The target was an Immunity MXAN-0049 protein domain-containing protein from Cystobacterineae.

Target sequence: MAGAGRTPVVHVKLAILLLELAPSDVQLHPVDITGCPDEYLILVATRLVRCIDDAATEEVRYWMPEDERPDKLGQYRSVFGMKLDPSRVGDAKVFRTWGWPVALIVSEDIKVALERARATGAEFEEV

Starting minibinder: SSLVRIFNSPYVYSADGKDFLLIFDLPADPDELDEEELEYYKEVFGNEEALQQVLKQIKEIRAAL

Structure prediction before any mutation:
Amino acid sequence: MAGAGRTPVVHVKLAILLLELAPSDVQLHPVDITGCPDEYLILVATRLVRCIDDAATEEVRYWMPEDERPDKLGQYRSVFGMKLDPSRVGDAKVFRTWGWPVALIVSEDIKVALERARATGAEFEEV
Amino acid sequence: SSLVRIFNSPYVYSADGKDFLLIFDLPADPDELDEEELEYYKEVFGNEEALQQVLKQIKEIRAAL
Repeated sequence: MAGAGRTPVVHVKLAILLLELAPSDVQLHPVDITGCPDEYLILVATRLVRCIDDAATEEVRYWMPEDERPDKLGQYRSVFGMKLDPSRVGDAKVFRTWGWPVALIVSEDIKVALERARATGAEFEEV
Repeated sequence: SSLVRIFNSPYVYSADGKDFLLIFDLPADPDELDEEELEYYKEVFGNEEALQQVLKQIKEIRAAL
């Protein structure tokens, strides 16, 4: 589901970079932050990509019928040491992983651009 | 792999907020915040009312998608 997971709030300088590098992967909506003169935007990662590599991932658990969550069947209940199959990603540069939408993924060129812009409040893990 | 997962990291939030160009990883529902996250974001946004107004905007935007 597009827009799943938690919602990043990004400074306008970073929103501009995302729109330049990955305009088809994101939606950006201004948000008012009381007492803050800078413009921030809510980032919606609109792409869902089914690319988790279960065999390469250290541990996965699935929602099962006995969990009594029919809305979750076929999705991950937990993912540890996540690895992706890059052949399934295509041209997506900003996306969430189908079935595990808490994960927000960016391509390396997005990561490098954010680092060059001195983006803070974020850490990166290779997947 | 040239793919990375991005996480919100409270340790890189500066006290003046000027260096932070990214990320508050906020839920649409305030009930999804535990006590530790709630206190963190109250400090980031200055008070609970300010935090709740940001969360309300997020909820409204996501409902319109």

All structures and binding effects described here were predicted by computation, and none was measured.

The first candidate put tyrosine in place of the binder's Ser1, asparagine in place of Phe7 and leucine in place of Asp25. Ser1 had no stable contact, Phe7 met target Glu123 and Glu125, and Asp25 touched target Arg6. The predicted effect was neutral, so the start remained the running best. The binder shifted, and Tyr1 took over hydrophobic contacts from Leu3, probably an exchange with little net gain.

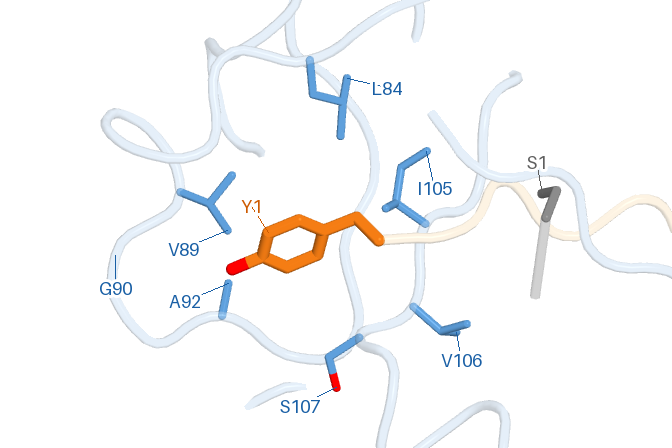
Tyrosine (orange) in place of Ser1 (gray, overlaid on the new pose), near target Leu84, Val89 and Ile105 (blue). In every panel, a dashed line is a polar contact in that particular model; the description keeps to bonds found in a majority of the models.

Next came tryptophan in place of Ile6, which lay against target Leu104, Ala122 and Phe124, and glutamine in place of Leu26, whose backbone paired with target Thr7. The predicted effect was negative. No reliable pose emerged, so crowding by tryptophan was only a possibility.

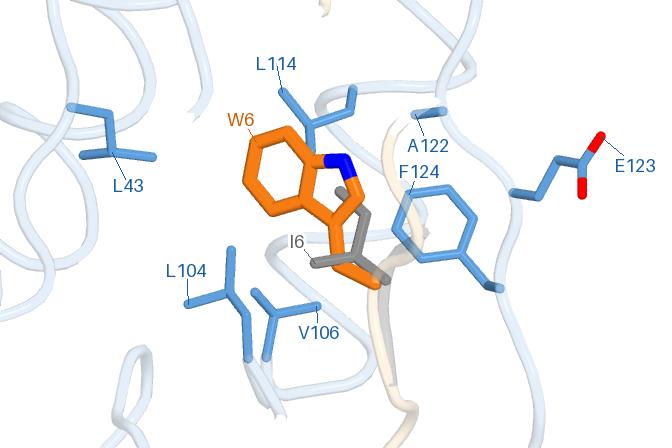
Tryptophan in place of Ile6, near target Leu104, Ala122 and Phe124.

The third candidate had asparagine in place of Leu21, arginine in place of Glu32 and isoleucine in place of Gln57. On the target, Leu21 had touched His11, Lys13, Leu14 and Ala117, Glu32 had bonded to Arg6, and Gln57 had met Val31 and Asp32. Together they had a negative predicted effect, with a placement too uncertain to explain it.

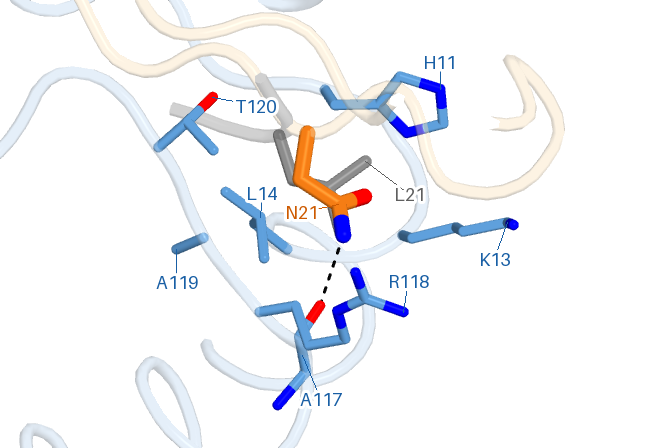
Asparagine in place of Leu21, near target His11, Lys13 and Leu14.

Tyrosine in place of Leu3 was paired with arginine in place of Ser9. Leu3, in the first strand, occupied the target's hydrophobic patch of Leu84, Pro86, Val89, Phe95 and Ile105, while Ser9 hydrogen-bonded to target Gly121 and Glu123. The predicted effect was negligible. Tyr3 added target Ser107, and Arg9 formed a salt bridge with Glu123, perhaps worth little more than the hydrogen bond it replaced.

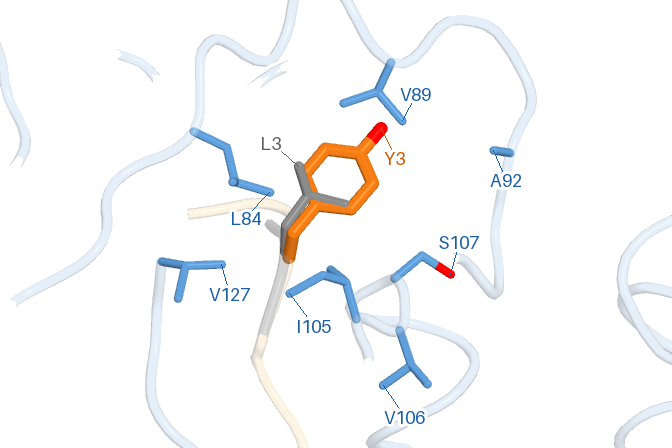
Tyrosine in place of Leu3, near target Leu84, Ile105 and Ser107.

Tyrosine in place of Leu3 returned with tryptophan in place of Leu21, the loop residue against target Leu14, and proline in place of Leu22, which only grazed the target. The predicted effect was strongly positive, and this became the running best. Trp21 made backbone hydrogen bonds to target Arg118 and Thr120, while Pro22 bonded to target His11 and leaned on target Tyr40. Since Tyr3 had accompanied no gain before, this pair probably mattered more, with proline perhaps stiffening the entry to the second strand.

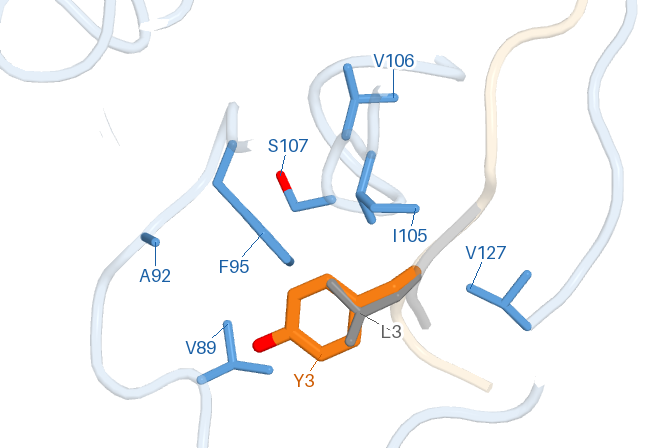
Tyrosine in place of Leu3, near target Val89, Phe95 and Ile105.

Onto that design went valine in place of Ile6, threonine in place of Phe24 and leucine in place of Asp25. The old side chains had touched target Val106 and Phe124, Tyr40, and Arg6, respectively. A positive predicted effect carried all three forward. Val6 added packing against target Leu104, Leu25 stayed beside Arg6, and the Thr24 hydroxyl bonded to the backbone of target Val9. That bond may have reinforced the strand pairing, though no substitution was tested alone.

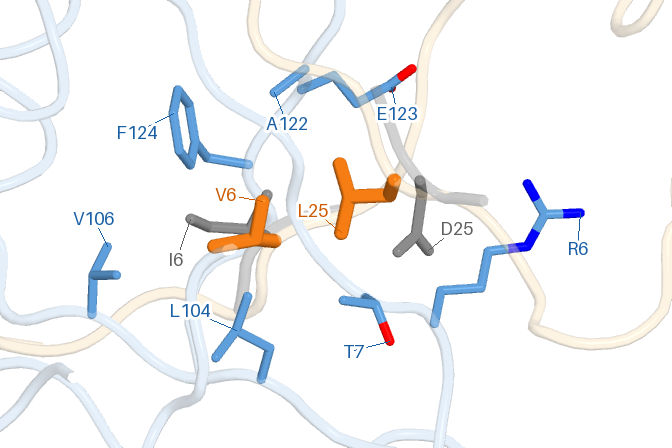
Valine in place of Ile6 and leucine in place of Asp25, with target Arg6, Leu104 and Phe124.

The seventh candidate put asparagine in place of Asp19, aspartate in place of Glu37 and tyrosine in place of Val54. Asp19 had brushed target Arg118, Glu37 had formed a salt bridge with target Arg6, and Val54 had rested on target Val9 and Ile33. The predicted effect was strongly negative, and the complex could not be modelled reliably. Aspartate may have been too short for the bridge, or tyrosine too bulky beneath the helix.

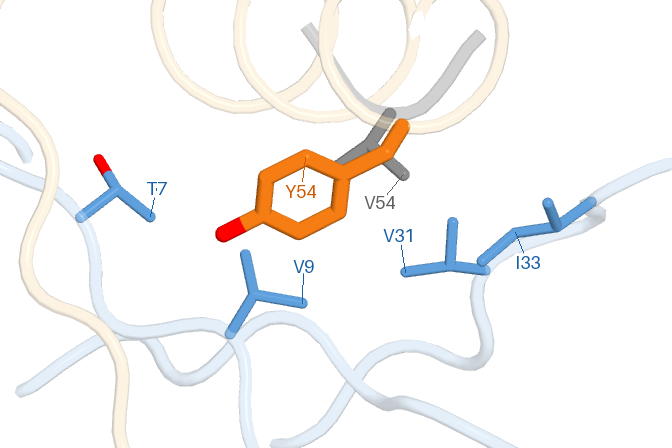
Tyrosine in place of Val54, overlaid on the earlier pose, near target Val9, Val31 and Ile33.

Arginine in place of Ser2 came with phenylalanine in place of Ile23. Ser2 had a backbone bond to target Glu108, and Ile23, in the second strand, touched target Val10 and Leu14. The predicted effect was positive, and both entered the running best. Arg2 merely kept the backbone bond, whereas Phe23 also reached target Pro8, Leu114 and Ala122, suggesting that its ring filled this hydrophobic site more completely.

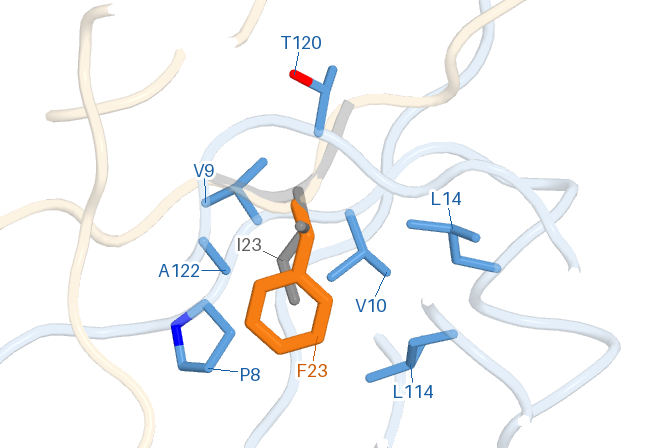
Phenylalanine in place of Ile23, among target Pro8, Val10, Leu14 and Leu114.

The ninth candidate had arginine in place of Tyr3, on the hydrophobic patch, and tyrosine in place of Leu26, beside target Thr7 and Val9. Here the predicted effect was large and negative. Tyr26 kept the same partners, while Arg3 lost target Pro86 and bonded to the backbone of target Gly90 and Ala92. Those bonds probably could not repay the cost of placing a charge among nonpolar groups, although Tyr26 may have contributed.

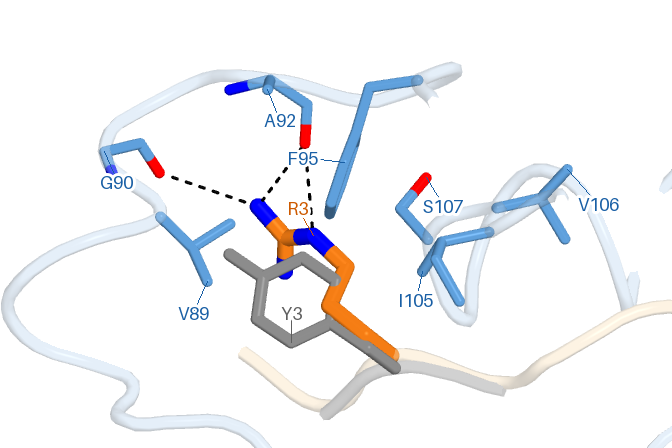
Arginine in place of Tyr3, near target Gly90, Ala92 and Phe95.

Leucine in place of Val4 was combined with valine in place of Ile61 and glutamine in place of Arg62. Val4's target neighbors included Val106, Lys111 and Phe124, Ile61 touched target His29 and Ile42, and Arg62 bonded to target Gly5. The prediction hardly moved. Leu4 traded packing on Val106 for target Glu108, Val61 kept both partners, and Gln62 bonded to target Thr7, apparently comparable arrangements.

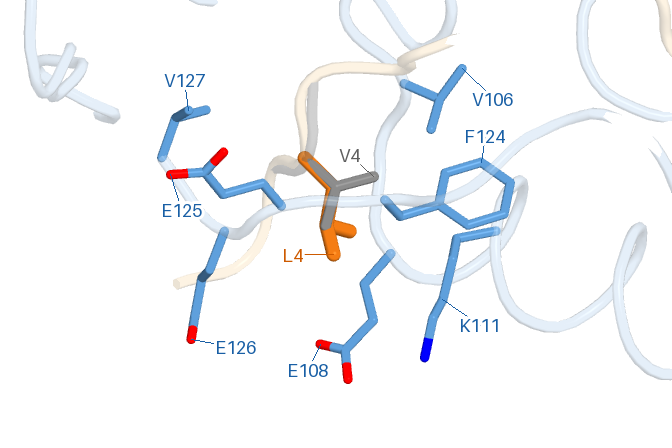
Leucine in place of Val4, near target Val106, Glu108 and Phe124.

Glutamine in place of Arg62 was then tried with leucine in place of Trp21 and phenylalanine in place of Pro22, two neighbors that both touched target His11. This time the predicted effect was negative. Leu21 lacked the backbone bond to target Arg118, and Phe22 no longer packed against His11. Gln62 had been tolerated before, which pointed to the loss of the tryptophan and proline pair.

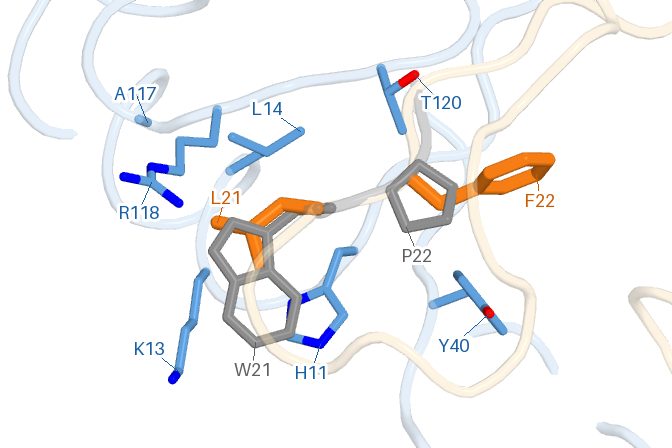
Leucine in place of Trp21 and phenylalanine in place of Pro22, near target His11, Tyr40 and Arg118.

The twelfth candidate put leucine in place of Tyr3 on the hydrophobic patch, serine in place of Val12 and alanine in place of Phe20. The latter two, both in loops, had contacted target Thr120, and Phe20 also target Arg118. The predicted effect was neutral. Leu3 kept all of tyrosine's partners, Ser12 bonded to target Gly121, and Ala20 still touched Thr120, so neither aromatic ring seemed essential.

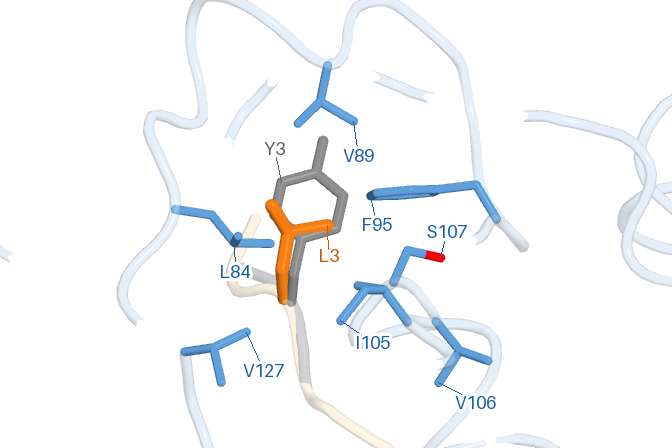
Leucine in place of Tyr3, near target Leu84, Phe95 and Ile105.

Phenylalanine in place of Tyr3, on the same patch, accompanied two substitutions in the second helix: asparagine in place of Gln53, which bonded to target Thr34, and alanine in place of Ile58, which touched target Thr7, Val9 and Ile42. The combination had a negative predicted effect. Phe3 preserved the patch contacts, but Asn53 lost Thr34 and Ala58 kept only Ile42, making the shortened helix side chains the likelier cause.

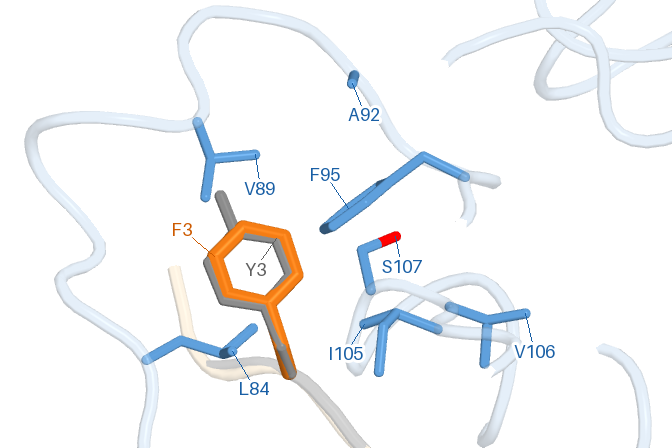
Phenylalanine in place of Tyr3, near target Val89, Phe95 and Ile105.

Another candidate had proline in place of both Phe7 and Phe45, and glutamine in place of Arg62, the partner of target Gly5. Phe7's backbone had paired with target Glu123, and Phe45, in the first helix, had covered target Val9, Ile33 and Tyr40. The predicted effect was strongly negative. The binder shifted, Pro7 lost the pairing, Pro45 made no lasting contact, and Gln62 bonded to target Gly3. Lacking an amide hydrogen, proline probably disrupted the strand, the helix or both.

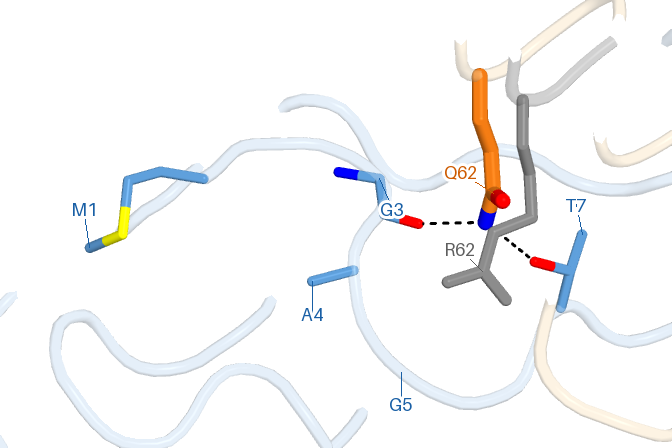
Glutamine in place of Arg62, near target Gly3, Gly5 and Thr7.

Lysine in place of Ser9, beside target Ala122 and Glu123, was tested with valine in place of Ile58, over target Thr7, Val9 and Ile42. No appreciable effect was predicted. Like arginine earlier, Lys9 formed a salt bridge with Glu123 without evident benefit. Val58 lost Val9 but, unlike alanine, held Thr7, which may have been enough.

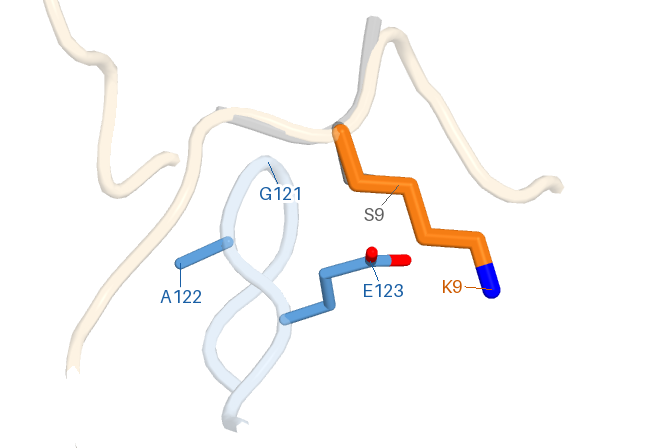
Lysine in place of Ser9, near target Gly121, Ala122 and Glu123.

The next candidate restored starting residues: leucine in place of Trp21 and isoleucine in place of Phe23, both against target Leu14, and aspartate in place of Leu25, against target Arg6. Their predicted effect was large and negative. Leu21 and Asp25 kept the existing partners, while Ile23 gained target Ala119 but lost target Pro8 and Ala122. Poorer filling of that site was plausible, though the contacts did not fully explain so large a drop.

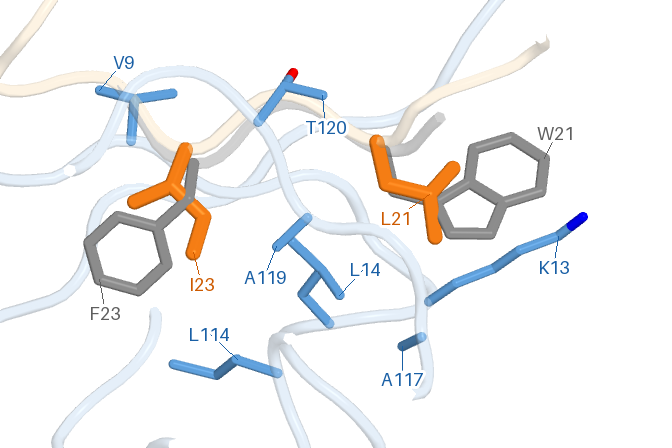
Isoleucine in place of Phe23 and leucine in place of Trp21, near target Lys13, Leu14 and Leu114.

The eighth candidate was the best overall, with a confidently modelled interface and a strongly positive predicted effect relative to the start. It carried Arg2, Tyr3, Val6, Trp21, Pro22, Phe23, Thr24 and Leu25.

Final sequence: SRYVRVFNSPYVYSADGKDFWPFTLLPADPDELDEEELEYYKEVFGNEEALQQVLKQIKEIRAAL

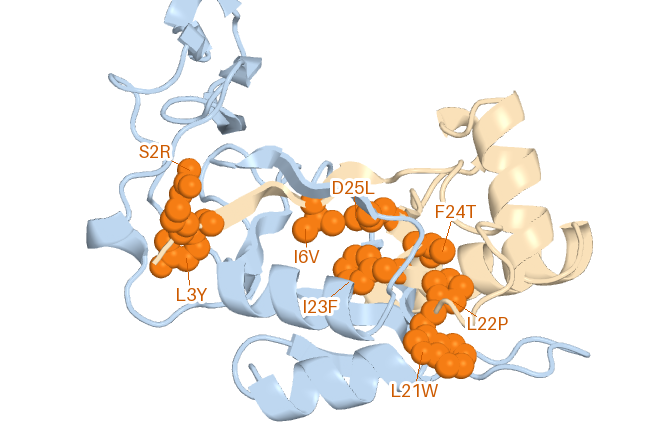
The final complex, with the target pale blue, the binder pale orange and the substituted side chains as orange spheres.

The predictions favored a binder that paired two strands with the target's backbone and supported them with hydrophobic side chains. Every gain included substitutions within binder positions 21 to 25, where the preferred combination was tryptophan against target Lys13 and Leu14, proline against His11 and Tyr40, phenylalanine among Pro8, Leu114 and Ala122, threonine bonded to Val9, and leucine beside Arg6. In the binder's first strand, tyrosine or leucine suited position 3, and modest aliphatic residues suited 4 and 6. Its helices fared best with Glu37, Phe45, Gln53 and Val54 retained and isoleucine or valine at 58.

Added salt bridges to target Glu123 brought no predicted gain. With the caution that substitutions were always tested in groups, the predictions disfavored arginine at binder position 3, large aromatics at 6 or 54, proline at 7 or 45, alanine at 58, and glutamine or tyrosine at 26.